Let's start with the target, a DUF4406 domain-containing protein from *Escherichia coli*. Here is the sequence we are binding.

Target: MVKRVLKIYIAGPMTGYPDYNRAAFNAKASELMAEGHIVLNPAVLPGGLCQSEYMDICLAMVRSADAIYLLNRWEDSVGARAEHALAEKLGLTVIYESPTNIECQVAPHIYRELVNALRDIAAVYHGTEQLRERLAHTIPITFLYLMSTSSARR

The binder is a 67-residue minibinder, and this is our first parent.

Starting binder: DKKEELLKQFNKEFDAVYDAHEKEYEKALKKKAKELGLPPMTDLQAKNYLKNMAILFKKAAEEVFKD

Co-folded model of the target and the binder:
């Protein structure tokens, strides 16, 4: 059951990709529509427009949206960066396929800490009930710790 | 063999805990993001973060059981 239907604009790199990256846009659009959202997908626009015409249409879609969904490597696209900046100014919900601020850019030593924590659990649990209890305790602590260590605090 | 069965058991129990507490974890992430001064997280952002963390967690578990 969908708690809230959003109008979601998908942004990401297109130029320089096979078929302008349409497969990635369309796949994500299908996933979001299956979750009950309305998707504004620039990949369905016809070819043959000039750059300014594509931008005019896409910016109108952004202004019509509740949220912007940023595909991986969106930072490489001038158009996606412009759409992101507009979305921020308009107060849209910003959704990252791999969130920059909560993106798990886990340093090797942090990843080692996770492995060691799981090794400790694996070494001491007896039976499925105790395993489940240890995981229930460890998971939220770990997820919040990873968010804290991966964020750029300003 | 034996290590593969232990990994399957581990992943099964992880999924059980994750599924049972996903909404609680979403709330906790949203609260933590606010505490850290990050932009407010939506339900979809929290869900995607959890999905990525679950992938990372299972990747680490594979290493634990491989020697």
């Amino acid at each position: 059951m969908v708690k809230r239907v959003l109008k979601i604009y998908i942004a990401g790199p297109m130029t320089g990709y096979p078929d302008y990256n349409r497969a990635a846009f369309n796949a994500k659009a299908s996933e979001l529509m299956a979750e009950g959202h309305i998707v504004l997908n620039p990949a369905v626009l016809p070819g043959g427009l000039c750059q300014s015409e594509y931008m005019d249409i896409c910016l109108a879609m952004v202004r019509s949206a509740d949220a912007i969904y940023l595909l991986n490597r969106w930072e490489d696209s001038v158009g996606a960066r412009a759409e992101h900046a507009l979305a921020e100014k308009l107060g849209l919900t910003v959704i990252y396929e791999s969130p920059t601020n909560i993106e798990c850019q886990v340093a090797p030593h942090i990843y080692r800490e996770l492995v060691n924590a799981l090794r400790d659990i694996a070494a001491v649990y007896h039976g499925t009930e105790q395993l489940r209890e240890r995981l229930a305790h460890t998971i939220p602590i770990t997820f919040l710790y990873l968010m804290s260590t991966s964020s750029a605090r300003r | 063999d034996k290590k593969e069965e232990l990994l399957k058991q581990f992943n099964k129990e992880f999924d059980a805990v994750y599924d049972a507490h996903e909404k609680e974890y979403e709330k906790a992430l949203k609260k933590k993001a606010k505490e850290l001064g990050l932009p407010p997280m939506t339900d979809l952002q929290a869900k995607n973060y959890l999905k990525n963390m679950a992938i990372l967690f299972k990747k680490a578990a594979e290493e634990v059981f491989k020697d």

It is mostly two helices joined by a loop, and both helices lie against the target's helical surface. On helix 1, F10 sits among the target's L118, L131 and L135, E13 forms a salt bridge with R132, and Y25 rests on I139 and P140. On helix 2, F57 reaches L114, L118, I139 and F143, while E63 pairs with R112. Y49 hydrogen-bonds through its side chain to the target's backbone at F143 and M147. So we have a greasy core with polar contacts around it.

One caution: nothing here is measured. The structures are modelled, and each verdict on binding is a computed judgement of how good the predicted interface looks.

## Mutant 1: A28Q/N48H/A61S

Binding is evaluated for A28Q/N48H/A61S, which is predicted neither to help nor to hurt. The parent stays. In the parent, A28 grazes the target's L144, N48 grazes Y96 and A61 grazes L118. Q28 adds a light touch on P140, H48 loses its steady contact, and S61 stays much as A61 was. These positions hold little of the interface, so there is probably little to gain or lose.

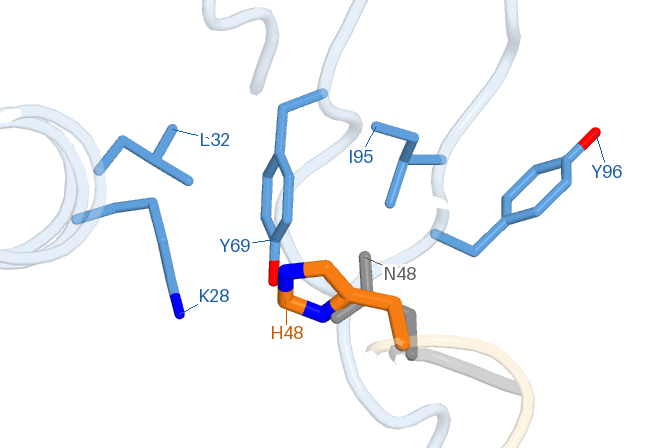
N48H close-up, with the old side chain in gray, the new one in orange and the target's K28, L32, Y69, I95 and Y96 in blue. Dashes in these pictures mark polar contacts in a single prediction; the text counts only contacts that most of the models share.

## Mutant 2: A61I

With A61I, the binder may well bind the target more avidly, by this prediction, and I61 joins the parent. This is a single edit on helix 2, so the credit is its own. A61 only grazes the target's L118, whereas I61 sits firmly against it. The likely reason is size: isoleucine brings more greasy surface to a greasy neighbor.

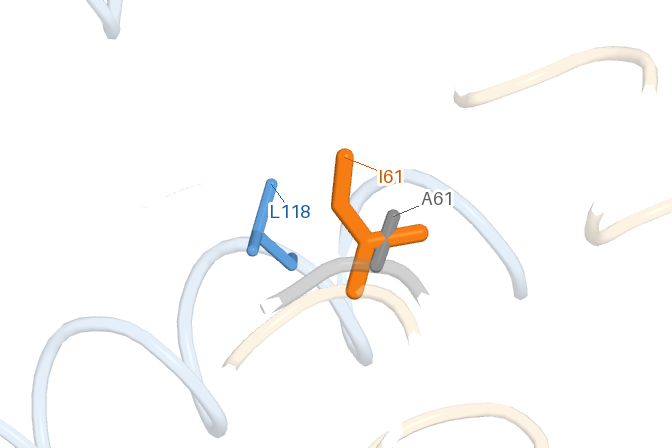
A61I close-up, showing the target's L118.

## Mutant 3: Q9E/Y49F

Q9E/Y49F, predicted binding outlook: likely positive. Both edits carry forward. On helix 1, E9 keeps the hydrogen bonds Q9 makes to the target's Y125 and T128. On helix 2, F49 gives up the tyrosine's hydrogen bonds to the backbone of F143 and M147, and rests on L146 and M147 instead. A purely greasy ring may suit those neighbors, but we can't divide the credit between the two edits.

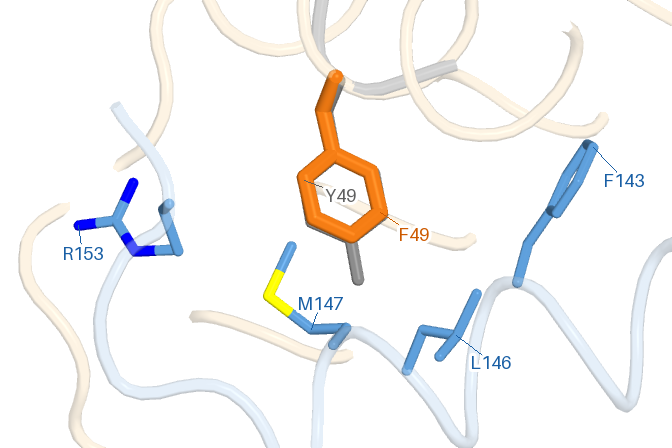
Y49F close-up, showing the target's F143, L146, M147 and R153.

## Mutant 4: L6M/Y25R/M53F

In this model, L6M/Y25R/M53F appears to leave the binder worse at binding the target, so the parent stays. M6 keeps the target's Y125 and adds A122. F53 keeps F143 and L146 and adds I102, I139 and T142. R25, though, keeps only a faint touch on I139 and F143, where Y25 rests on both and on P140. A charged side chain is probably a poor stand-in for an aromatic ring there. The whole pose also shifts, so the blame is shared.

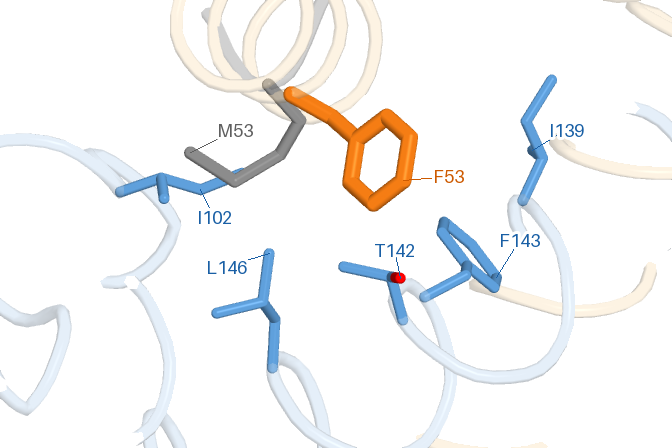
M53F close-up, showing the target's I102, I139, T142, F143 and L146.

## Mutant 5: E13N/L44F/V64Y

In the presence of E13N/L44F/V64Y, predicted binding to the target appears strongly diminished. The parent stays. N13 loses the salt bridge to the target's R132 and its firm hold on T128 and L131. F44 finds only a slight touch on K28. Y64 keeps V115 and R119 but lets go of L118. The large ring may fit less well than compact valine, though the pose moves and no single edit can be blamed.

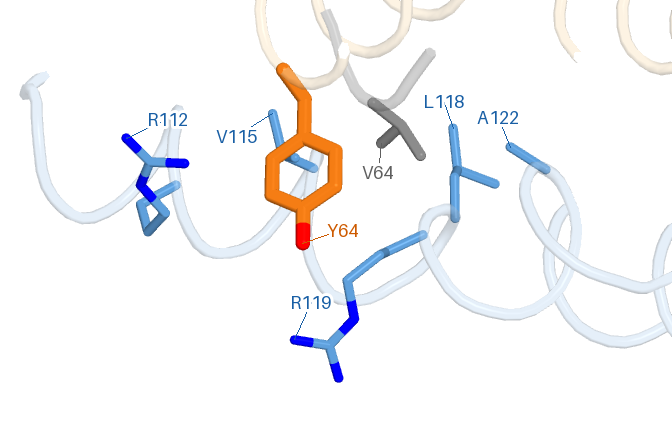
V64Y close-up, showing the target's R112, V115, L118, R119 and A122.

## Mutant 6: E13I/L38R/T42S

Binding is evaluated for E13I/L38R/T42S, which is predicted neither to help nor to hurt, and the parent stays. I13 loses the salt bridge to the target's R132, yet it still lies against R132, T128 and L131, and it adds L135. In the loop, R38 gains hydrogen bonds to S151 and to the backbone of M147 and S148. S42, like T42, has no steady contact. The new contacts may simply offset the lost charge pair.

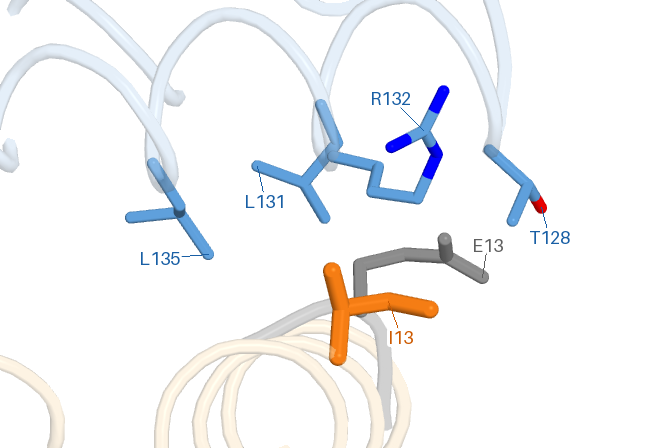
E13I close-up, showing the target's T128, L131, R132 and L135.

## Mutant 7: E9D/K51Q/K59E

With E9D/K51Q/K59E, the binder may well bind the target far less avidly, the model predicts. The parent stays. The model can't settle on a placement for this mutant, so there are no new contacts to read. In the parent, E9 hydrogen-bonds to the target's Y125 and T128, K59 lies against E103, and K51 touches nothing steadily. K59E would set two negative charges near each other, which is one plausible cost among three edits.

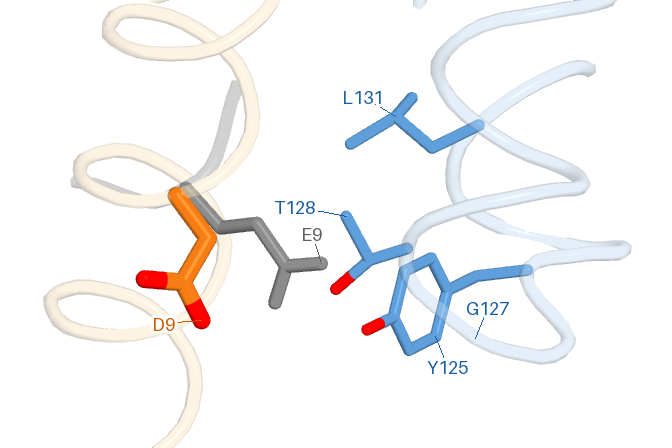
E9D close-up, showing the target's Y125, G127, T128 and L131.

## Mutant 8: L29I/K32Q/N48V

L29I/K32Q/N48V, predicted binding outlook: likely negative. The parent stays. On helix 1, I29 trades the target's M147 for F143, and Q32 keeps L144 while adding P140 and F143. On helix 2, V48 now rests on W74 and Y96. The edited positions look no poorer in contact, so they don't explain the result. What does change is the pose: it shifts, and E9 loses its hydrogen bond to Y125.

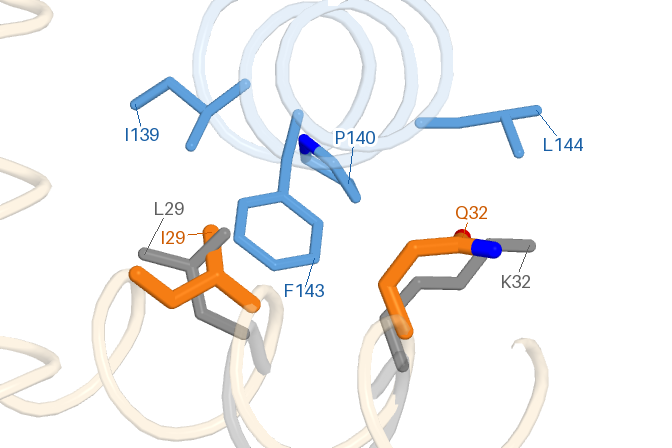
L29I and K32Q close-up, showing the target's I139, P140, F143 and L144.

## Mutant 9: A54D/I61V

In this model, A54D/I61V appears to leave the binder much worse at binding the target, and the parent stays. A54 grazes the target's F143, and D54 has no steady contact at all. V61 only grazes L118, where I61 sits firmly. Valine is a carbon shorter, which fits the weaker touch. Still, so large a predicted drop is more than these lost contacts explain.

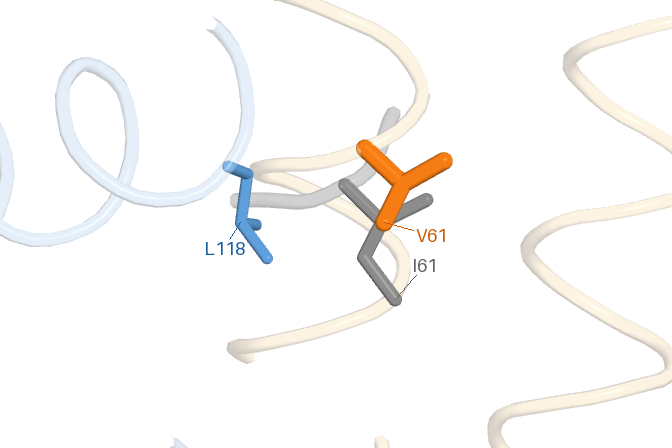
I61V close-up, showing the target's L118.

## Mutant 10: L44W/M53A/K59R

In the presence of L44W/M53A/K59R, predicted binding to the target appears enhanced, and all three edits enter the parent. L44 has no steady contact, but W44 lies against the target's W74, E75 and Y96. A53 keeps F143 and gives up L146. R59 stays on E103 and now forms a salt bridge with it. The broad aromatic side chain and the charge pair both add contact, which probably helps, but nothing here separates the three edits.

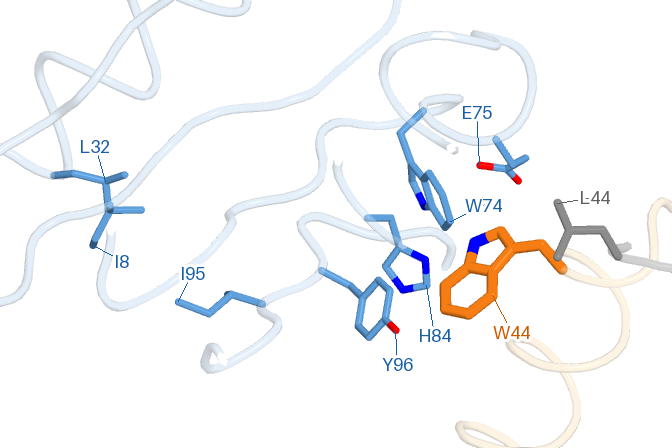
L44W close-up, showing the target's I8, L32, W74, E75, H84, I95 and Y96.

## Mutant 11: N48Q

Binding is evaluated for N48Q, which is predicted neither to help nor to hurt. The parent stays. N48 grazes the target's Y96, while Q48 rests on I95. Nearby, the binder's W44 loses its contact with W74. Swapping one neutral, polar side chain for a slightly longer one probably changes too little to matter here.

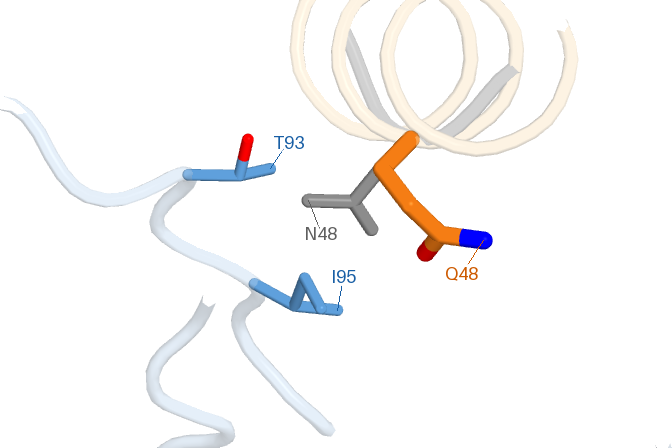
N48Q close-up, showing the target's T93 and I95.

## Mutant 12: F10M/A53S/A54L

With F10M/A53S/A54L, the binder may well bind the target far less avidly, again as a prediction. The parent stays. M10 keeps the target's I121 and A122, gains L118 and loses L131. S53 only grazes F143, where A53 rests on it. L54 loses the light touch A54 has on F143. Serine's polarity may suit that greasy spot poorly, but the three edits come as a package.

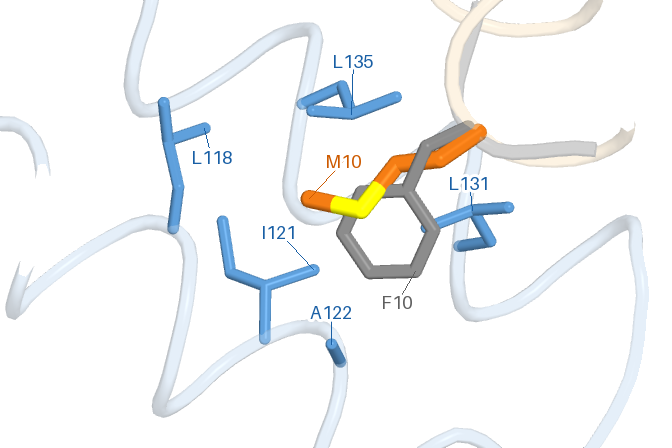
F10M close-up, showing the target's L118, I121, A122, L131 and L135.

## Mutant 13: L6K/A20E/L56V

L6K/A20E/L56V, predicted binding outlook: likely positive. All three edits carry forward. K6 only grazes the target's Y125, where L6 rests on it. Position 20 has no steady contact before or after. V56 keeps V106 and Y111 but drops L146. Elsewhere, E63 regains its salt bridge with R112. The edited positions touch the target less than before, so their contacts don't explain the gain.

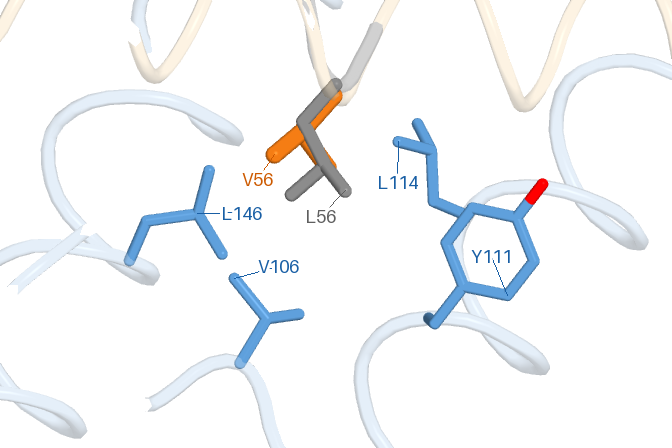
L56V close-up, showing the target's V106, Y111, L114 and L146.

## Mutant 14: Y25H/F57L

In this model, Y25H/F57L appears to leave the binder worse at binding the target. The parent stays. F57 is a hub, resting on the target's L114, L118, L135, T138, I139, T142 and F143. L57 keeps only T142 and F143. H25 holds P140 and F143 but loses I139. Leucine is smaller and has no aromatic ring, so it probably can't cover the same ground, though H25 may share the blame.

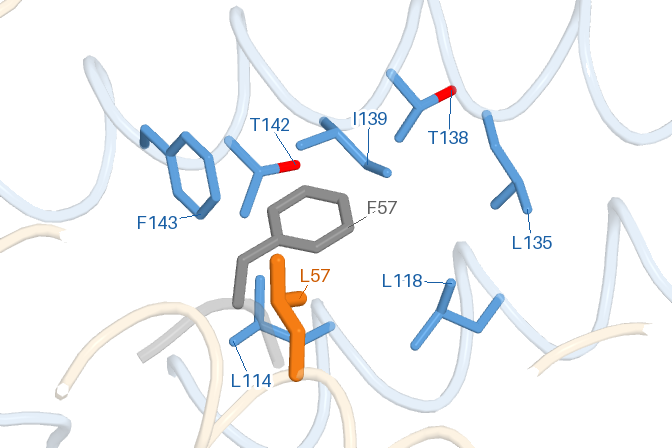
F57L close-up, showing the target's L114, L118, L135, T138, I139, T142 and F143.

## Mutant 15: A53H

In the presence of A53H, predicted binding to the target appears strongly diminished, and the parent stays. This edit is alone, so the drop belongs to it. A53 is a small residue resting on the target's F143. With H53, the model no longer finds a placement it trusts. Histidine is both larger and more polar, and this tight, greasy spot probably tolerates neither well.

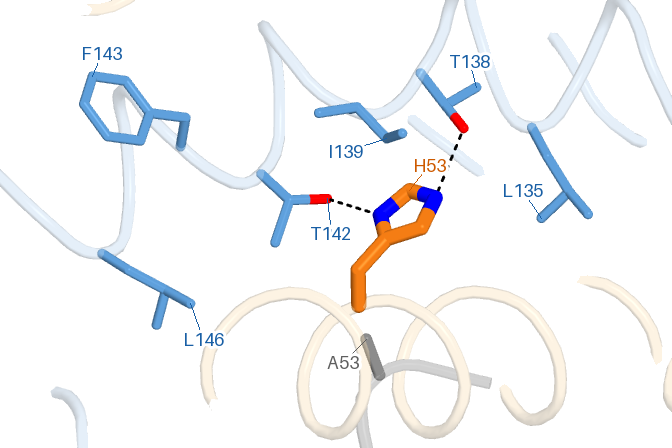
A53H close-up, showing the target's L135, T138, I139, T142, F143 and L146.

## Mutant 16: Y25Q/K32N/I61V

Binding is evaluated for Y25Q/K32N/I61V, which is predicted to hurt badly. The parent stays. Q25 keeps the target's P140 and F143 but loses I139. N32 only grazes L144 and loses M147. V61 actually sits more firmly on L118 than I61 does in this parent. Losing tyrosine's broad ring is a plausible cost, but the edits aren't separated.

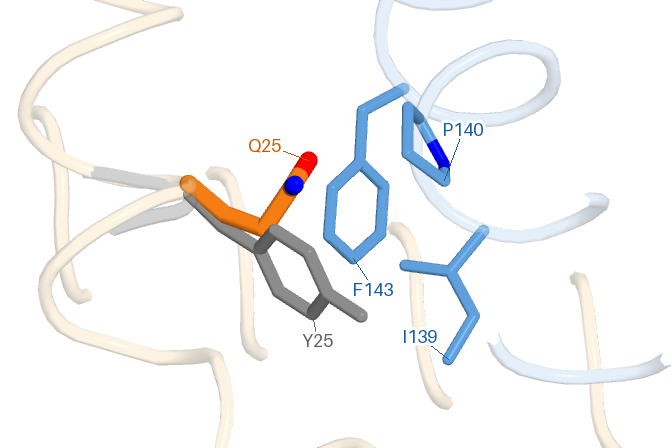
Y25Q close-up, showing the target's I139, P140 and F143.

## Mutant 17: F10N/A53R/V64F

With F10N/A53R/V64F, the binder may well bind the target far less avidly, the model predicts. The parent stays. Once more there is no trustworthy placement, so we read only the old contacts. F10 sits among the target's I121, A122, Y125 and L131, A53 rests on F143, and V64 touches V115, L118 and R119. Polar asparagine is probably a poor match for F10's greasy surroundings, but any of the three could contribute.

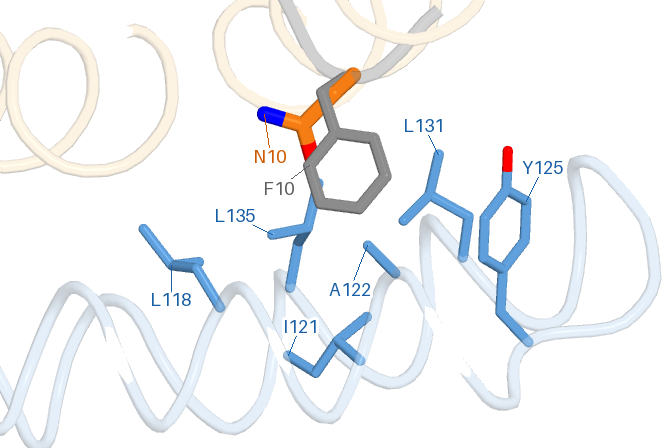
F10N close-up, showing the target's L118, I121, A122, Y125, L131 and L135.

## Mutant 18: F14L/L36Y/L38Y

F14L/L36Y/L38Y, predicted binding outlook: strongly negative. The parent stays. L14 loses the target's F143 and only grazes I139 and L135. Y36 gains L144. Y38 leaves S151 for I102, M147 and T149. Meanwhile F57 loses L135 and F143. Leucine's smaller side chain may leave F14's place underfilled, though the tyrosines could matter too.

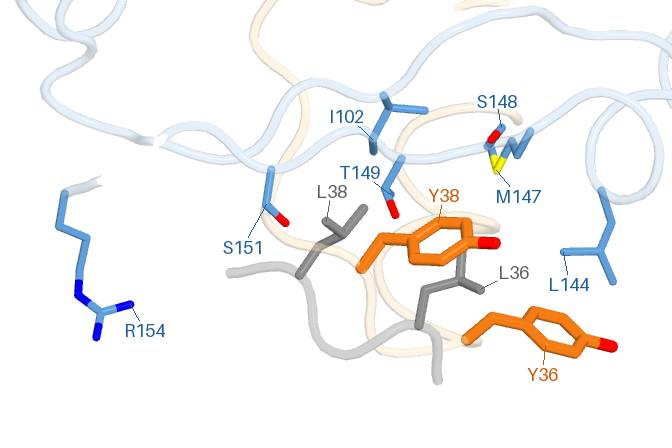
L36Y and L38Y close-up, showing the target's I102, L144, M147, S148, T149, S151 and R154.

## Where we end up

The best design is the parent set by L6K/A20E/L56V. It also carries A61I, Q9E/Y49F and L44W/M53A/K59R, and it is predicted to bind far better than the starting binder.

Final binder: DKKEEKLKEFNKEFDAVYDEHEKEYEKALKKKAKELGLPPMTDWQAKNFLKNAAIVFKRAIEEVFKD

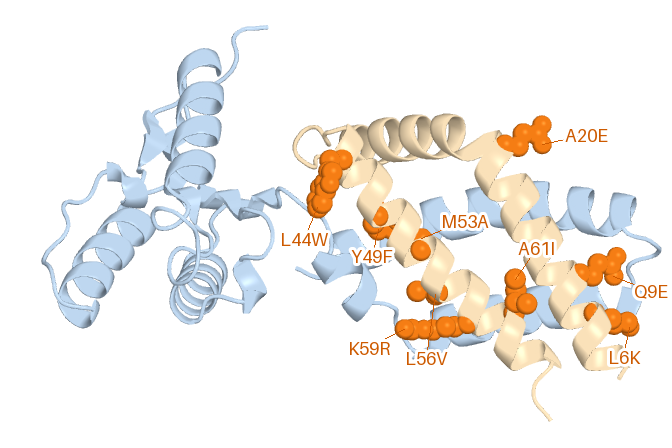
The whole final complex, target in pale blue and binder in pale orange, with the side chains that differ from the start as orange spheres.

So what does this target want? The predictions favor a greasy, largely aromatic core: F10, F14 and Y25 on helix 1, F57 on helix 2. Every replacement tried at these four positions comes out worse, though always alongside other edits.

Position 53 favors something small. A53H fails on its own, and serine and arginine fail in company. Position 61 favors greasy bulk: A61I helps alone, while going back to valine appears only in mutants that do much worse. V64 is best left compact, since both larger rings arrive in losing sets.

Around the rim, the predictions favor glutamate at 9, near the target's Y125 and T128, and a positive charge at 59, near E103. Tryptophan at 44 looks promising, but its gain is shared. The E13 salt bridge seems replaceable, because isoleucine holds level there in one set. Position 48 is forgiving: glutamine alone changes nothing.

What to avoid, then, is polar or charged side chains in the greasy core, bulk at 53, and negative charge facing E103.